At the heart of this binding site sat a lysine, offering a long carbon stem to pack against and a charged tip for hydrogen bonds. It belonged to a helical face of a bacterial SEL1-like repeat protein, and the binder was a 119-residue nanobody.

Target sequence: MRTSIVVISCVLLSANAALAQDCKDGLAAYATEDYPKAVTIFQPLAAKGDDCAQYQLGEMYMQGKGVPQDKARALELFKKAAAQGNQKAKLMAGFLERK

Starting nanobody: QVKLEESGGGLVQAGRSLRLSCAASEHTFSNYHAGWFRQAPGKERESVAVILSGGGFTSYADSVKGRFTISRDNAKKTLYLQMNSLKPEDTAVYYCAAIDPGGGYDISWGQGTQVTVSS

Structure prediction before any mutation:
């Protein structure tokens, strides 16, 4: 009975992984400078709370890569990732908060 | 995984200048955001200056703005901090840091170089 619950949870996680790309897929598109593709991968992941994707999408908004530059949106994304312990996002949020 | 090594620290009189250098180990250093941080005894590490990889953007702490200049030479894989008009409150261990936007969560830190400004 406990084993069945664990199996069901693993199956659900596998199904979710099969339906959704992960942050590594977005990073691969970013590395080849396919910024429109990277944005289409990072946006749904960031909306689901993926801190890697929140950081990367924040970087893209900050620099205007694949999206028009928007430092306020970048800061919002960096803060969300920083709240989850993403240290790069914490650094970048600090950078953007300076006047 | 870039290895970073700071140099150029030392003891200097107030009003004088120092130039810090940070040598990076990786040819991909040009893709990294880079920065100088400092930590005085009993204080938290604070950001001093940051320079972005691709945008030409720099940012300075208010306490150093107009006195310090961050720059980078990507061909030499080197980050610089020109520190002019030094004050005793600039005394700290200065650290070089690098962020690879595509490289996961880790920030690469150097081992630090001591800057001591005497009055």
């Amino acid at each position: 009975m406990r084993t069945s619950i664990v199996v069901i949870s693993c199956v659900l996680l596998s199904a979710n992984a099969a339906l959704a790309q992960d942050c590594k897929d977005g990073l691969a598109a970013y590395a080849t400078e396919d910024y429109p593709k990277a944005v289409t991968i990072f946006q749904p992941l960031a909306a689901k709370g993926d801190d890697c994707a929140q950081y990367q999408l924040g970087e893209m908004y900050m620099q205007g890569k694949g999206v028009p530059q928007d430092k306020a949106r970048a800061l919002e994304l960096f803060k969300k990732a920083a709240a989850q312990g993403n240290q790069k996002a914490k650094l970048m949020a600090g950078f953007l908060e300076r006047k | 995984q870039v290895k970073l090594e700071e140099s150029g620290g030392g003891l200097v009189q107030a009003g004088r200048s120092l130039r810090l250098s940070c040598a990076a180990s990786e040819h991909t250093f040009s893709n990294y955001h880079a920065g100088w941080f400092r930590q005085a005894p009993g204080k938290e590490r604070e950001s001093v200056a940051v320079i972005l990889s691709g945008g030409g953007f720099t940012s300075y702490a208010d306490s150093v703005k107009g006195r310090f200049t961050i720059s980078r030479d990507n061909a030499k894989k080197t980050l610089y901090l020109q520190m002019n008009s030094l004050k005793p409150e600039d005394t700290a261990v200065y650290y070089c840091a690098a962020i690879d936007p595509g490289g996961g969560y880790d920030i690469s830190w150097g081992q630090g170089t001591q800057v001591t400004v005497s009055s």

Every structure and verdict here came from prediction, with no affinity measured. Residues are numbered sequentially along each chain, not by an antibody scheme, and all mutations were in the nanobody.

The lysine, target K88, initially met the nanobody's CDR3 loop, while CDR1 reached target E59 and CDR2 lay against target F95.

## Round 1

We start in CDR3, with I to P at position 99 and Y to F at position 105. I99 had rested on target K88 and L91, and Y105 on target C52. The modelled interaction got much weaker, with no reliable pose. Proline may have distorted the loop, though the pair was not separated.

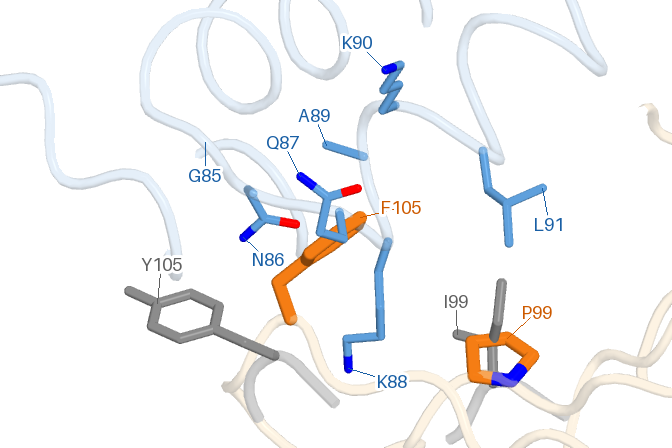
I99P and Y105F laid onto the earlier pose near target Q87, K88 and L91, with old side chains gray, new ones orange and target residues blue. The close-ups each come from a single predicted structure, whose polar contacts are dashed; the description keeps to bonds found in a majority of the models.

## Round 2

Next came H to L at position 33 and I to Y at position 107. H33, in CDR1, had hydrogen-bonded to target E59 and touched M92; I107, in CDR3, had met target Q87, K88 and L91. Computed binding fell steeply, again without a trustworthy pose. Leucine cannot make that hydrogen bond, and tyrosine may have been too bulky.

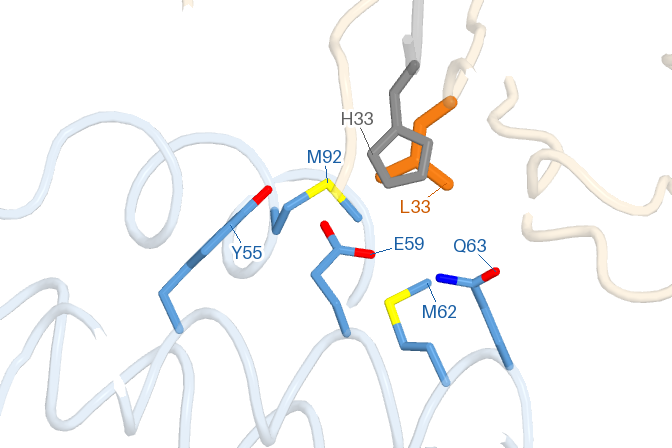
H33L beside target E59, M62 and M92.

## Round 3

The mutation was I to F at position 99, which leaned on target K88 and L91. The modelled interaction got stronger, making this the running best. F99 kept both partners and added target M92, which nanobody L52 now touched too. The ring probably filled this greasy patch more completely.

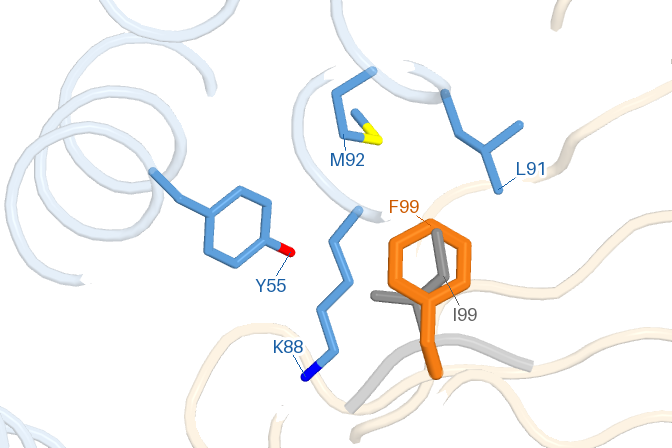
I99F among target Y55, K88, L91 and M92.

## Round 4

S to D at position 53, in CDR2, came with D to N at position 106. S53 had no lasting contact, and D106 only grazed target K88. Computed binding went down. D53 merely brushed target Q63, while target F95 traded nanobody L52 for F37, S47 and S59, hinting at a less favorable seating.

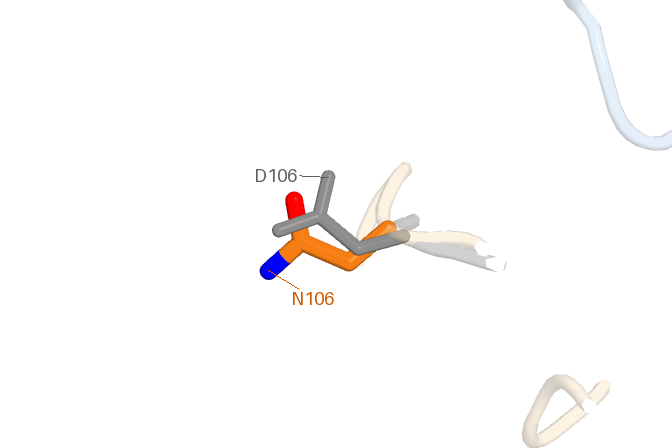
D106N, with no target residue close enough to draw.

## Round 5

Then came F to L at position 99, where the ring covered target K88, L91 and M92. This was expected to hurt. Leucine reached the same three residues, so the ring's advantage presumably lay in its broad, flat shape.

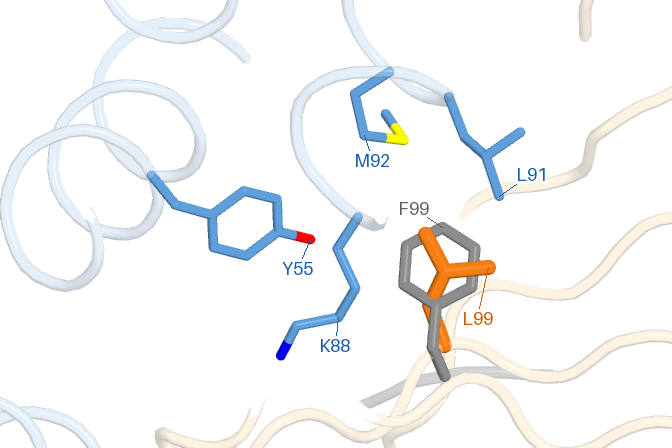
F99L against target K88, L91 and M92.

## Round 6

This round paired L to S at position 52 with G to W at position 104. L52 had nestled against target M62, M92 and F95; G104 had skimmed target K88. The modelled interaction weakened drastically. W104 found target C23, K24 and L27, but S52 held nothing. Uncovering the hydrophobic patch may have cost more than tryptophan could repay.

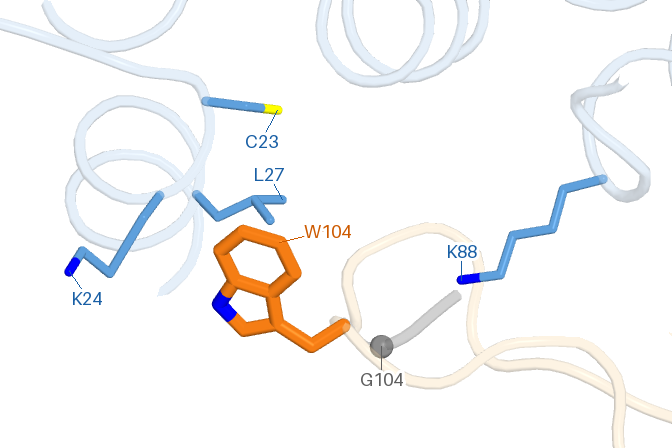
G104W near target C23, K24, L27 and K88.

## Round 7

The mutations were S to R at position 59 and G to R at position 102. S59 had lain on target F95, and G102 had hovered near target L27, Y30 and Q56. Computed binding dropped. R59 added target K99 and the backbone of R98, and R102 met target Y30, but nanobody S47 lost its hydrogen bonds to R98. Positive charge near R98 and K99 may have been unwelcome.

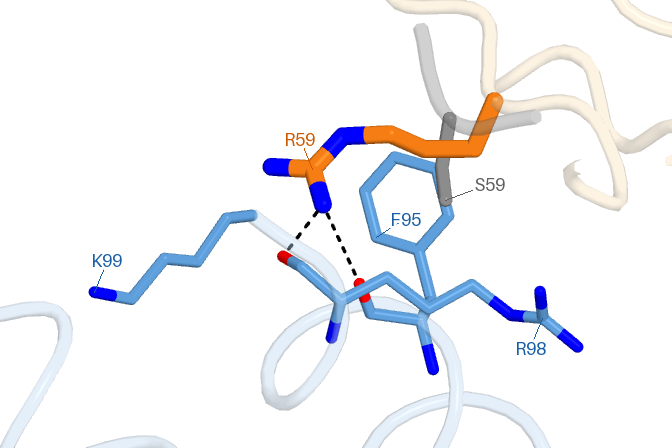
S59R beside target F95, R98 and K99.

## Round 8

F to L at position 99 was combined with I to Y at position 107, both sites touching target K88 and L91. The pair was expected to hurt badly, and no dependable pose emerged. L99 alone had cost less, so suspicion fell on Y107, also present in round 2.

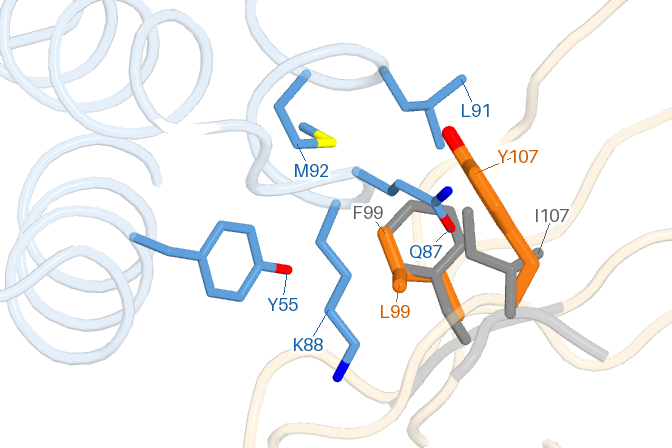
F99L and I107Y near target Q87, K88, L91 and M92.

## Round 9

Here it was S to P at position 59, beside target F95. The modelled interaction got weaker. Proline kept that contact and framework E46 gained a salt bridge to target R98, but nanobody H33 and L52 both left target M92. That shift plausibly outweighed the bridge.

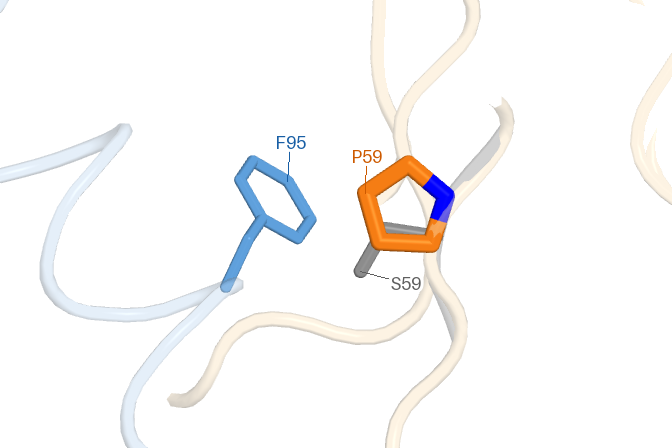
S59P at target F95, with the old binder laid onto the new pose.

## Round 10

G to T at position 104 accompanied Y to L at position 105; both old residues now only brushed target K88. Computed binding held level, and the running best stayed. L105 hydrogen-bonded to K88 through its backbone, which needs no particular side chain.

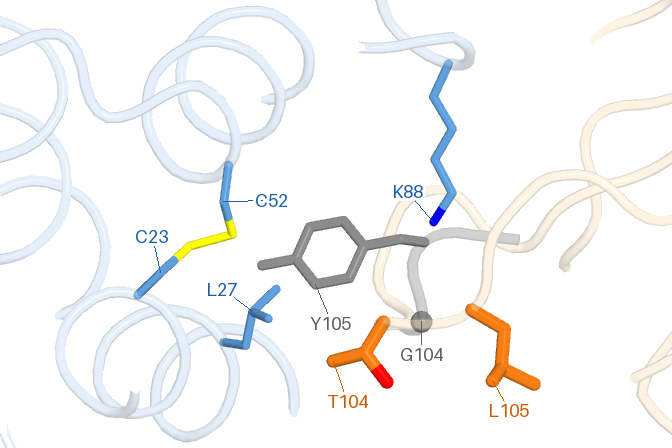
G104T and Y105L near target L27, C52 and K88.

## Round 11

Next were G to S at position 103, lightly touching target L27, Q56 and K88, and D to E at position 106, grazing K88. The modelled interaction was essentially unchanged, and neither was kept. S103 gained a backbone hydrogen bond to K88 as nanobody D100 lost one, apparently an even trade.

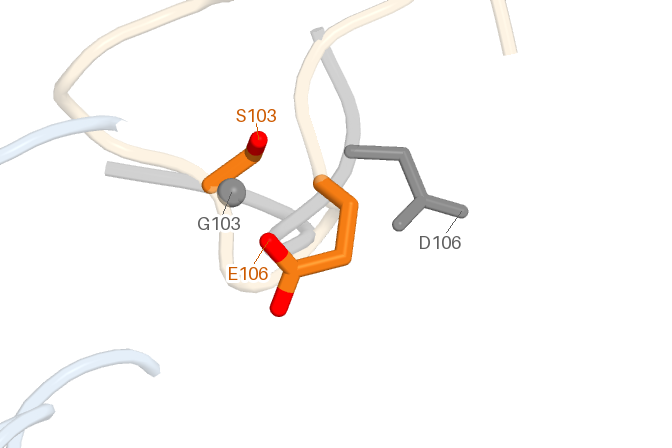
G103S and D106E, with no target residue near enough to show.

## Round 12

G to N at position 54, which had no steady partner, joined G to F at position 102, just short of target L27, Y30 and Q56. Computed binding went up, and both entered the running best. F102 settled against those three plus target E59 and M60, and nanobody P101 gained a backbone hydrogen bond to target Y55. N54 still held nothing, so filling this hollow was the likelier cause, though it was not tested alone.

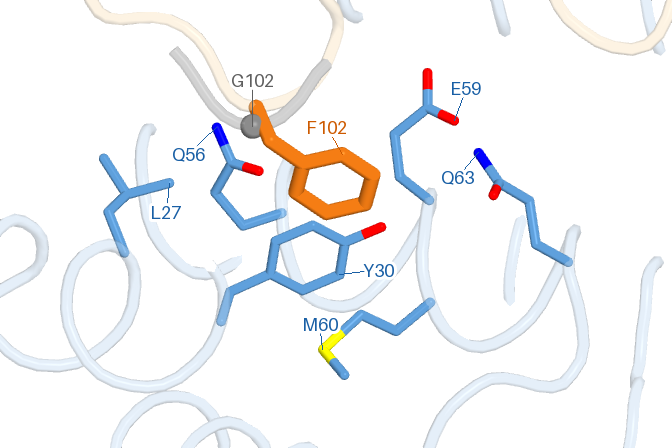
G102F among target L27, Y30, Q56, E59 and M60.

## Round 13

A to L at position 34, off the interface, came with I to L at position 107, then against target Q87 and K88. The modelled interaction got far weaker. L107 added target L91, yet nanobody P101 lost its bond to target Y55, F102 left M60, and Y105 released K88. Either leucine might have displaced CDR3.

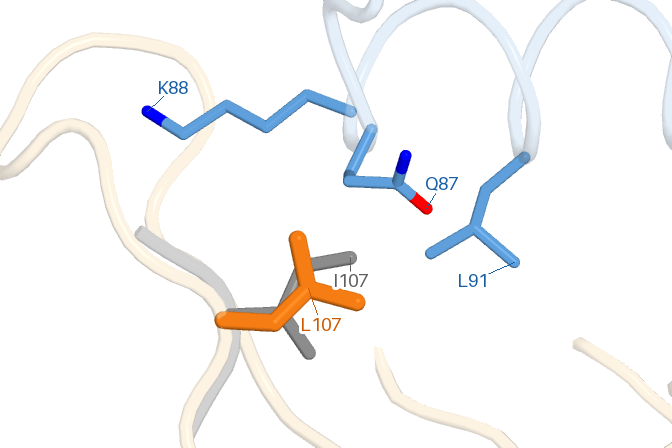
I107L beside target Q87, K88 and L91.

## Round 14

The pair was N to R at position 31, without steady contact, and F to D at position 57, a CDR2 residue skimming target F95. Together they were expected to help, and became the running best. D57 formed a salt bridge with target K99, which nanobody T58 and S59 also engaged, while S47 lost a backbone bond to target R98. Charge pairing seemed the likely reason, although R31, still without a partner, could have contributed.

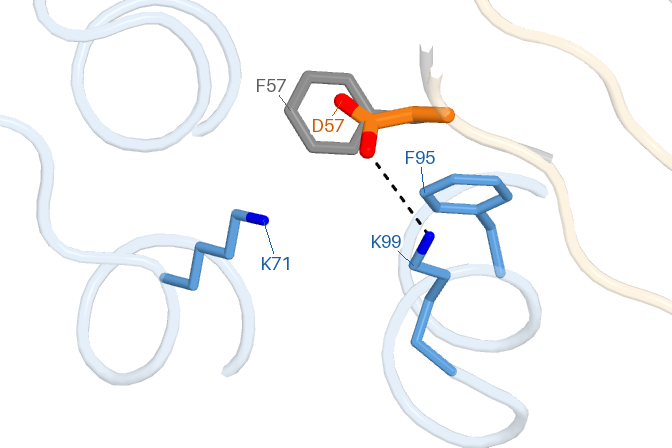
F57D near target K71, F95 and K99.

## Round 15

F to Y at position 102 came with G to I at position 103. F102 had filled its hollow, and G103's backbone had bonded to target K88. Computed binding declined. I103 kept that bond; Y102 hydrogen-bonded to target Y30 and Q63, but packed only against Y30. Lost packing or a stiffer loop could have been responsible.

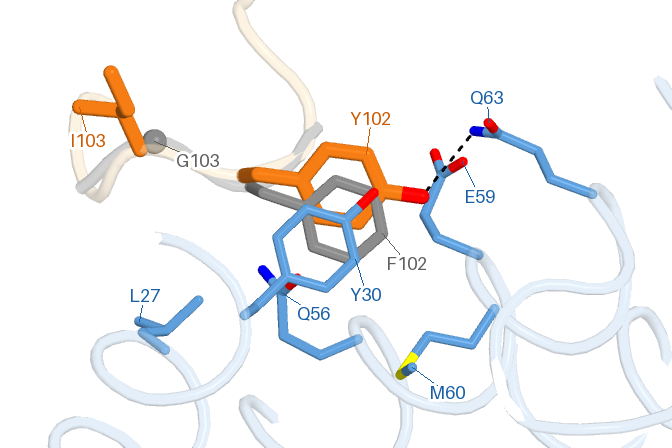
F102Y and G103I near target L27, Y30, M60 and Q63.

## Round 16

H to Y at position 33 joined F to Y at position 102. H33 had held target E59 and M92, and F102 had spanned target L27, Y30, Q56, E59 and M60. The modelled interaction hardly moved, so neither was adopted. Y33 hydrogen-bonded to target E59 and Q63 and added M62, perhaps offsetting Y102's narrower packing on Y30 and E59.

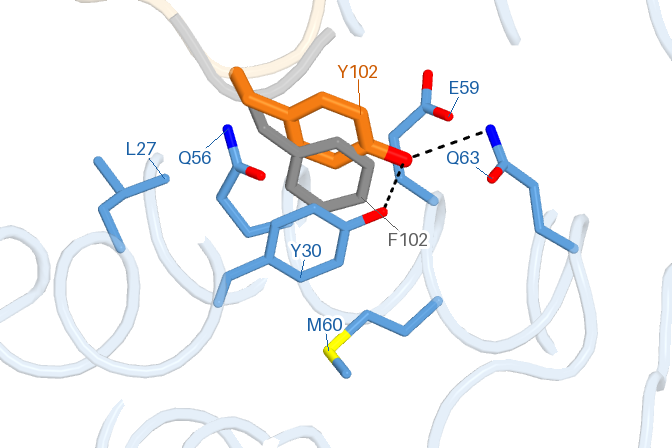
F102Y beside target Y30, E59 and Q63.

## Round 17

L to V at position 52, against target M62, M92 and F95, came with F to M at position 102, in the hollow by target Y30. Computed binding stayed about the same, leaving the running best in place. V52 kept only F95 and M102 only Y30, while nanobody D57 packed against target F95 and K99. The contacts did not explain why so little was lost.

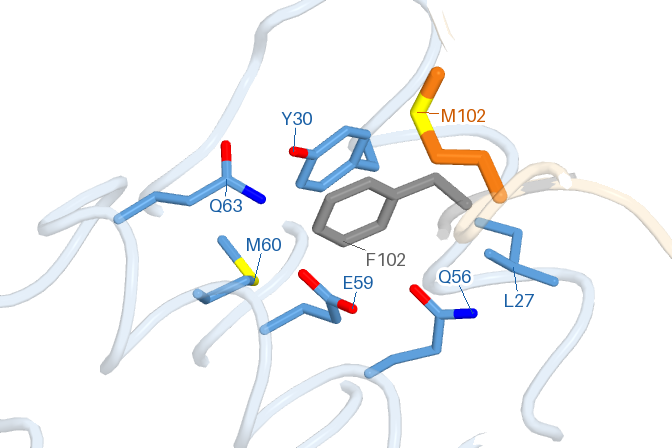
F102M near target L27, Y30 and M60.

## What this target wants

The overall best came from round 14 and carried N31R, G54N, F57D, I99F and G102F. Its modelled interface was confident, and its predicted binding far stronger than at the start.

Final nanobody: QVKLEESGGGLVQAGRSLRLSCAASEHTFSRYHAGWFRQAPGKERESVAVILSNGGDTSYADSVKGRFTISRDNAKKTLYLQMNSLKPEDTAVYYCAAFDPFGGYDISWGQGTQVTVSS

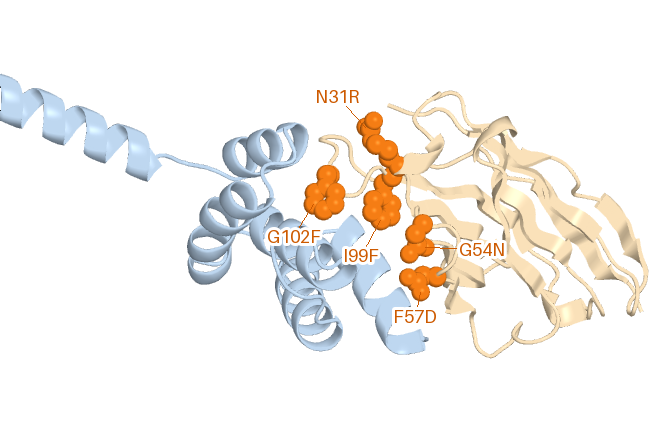
The final complex, with the target pale blue, the nanobody pale orange and side chains differing from the start as orange spheres.

The predictions favored phenylalanine at nanobody position 99, over target K88, L91 and M92; this was the only gain isolated to one mutation. They also favored phenylalanine at 102 beside target Y30, though tyrosine and methionine were tolerated in some pairings, and aspartate at 57 facing target K99.

Around these, they favored a hydrogen-bonding ring at 33 for target E59, a hydrophobic residue at 52 for target F95, isoleucine at 107, and a CDR3 backbone positioned to bond with target K88.

They argued against leucine at 99 and proline at 59 and, from paired mutations only, against proline at 99, serine at 52, arginine at 59 and replacing I107. New contacts alone were no guarantee, since several variants gained them at the edges while loosening the center.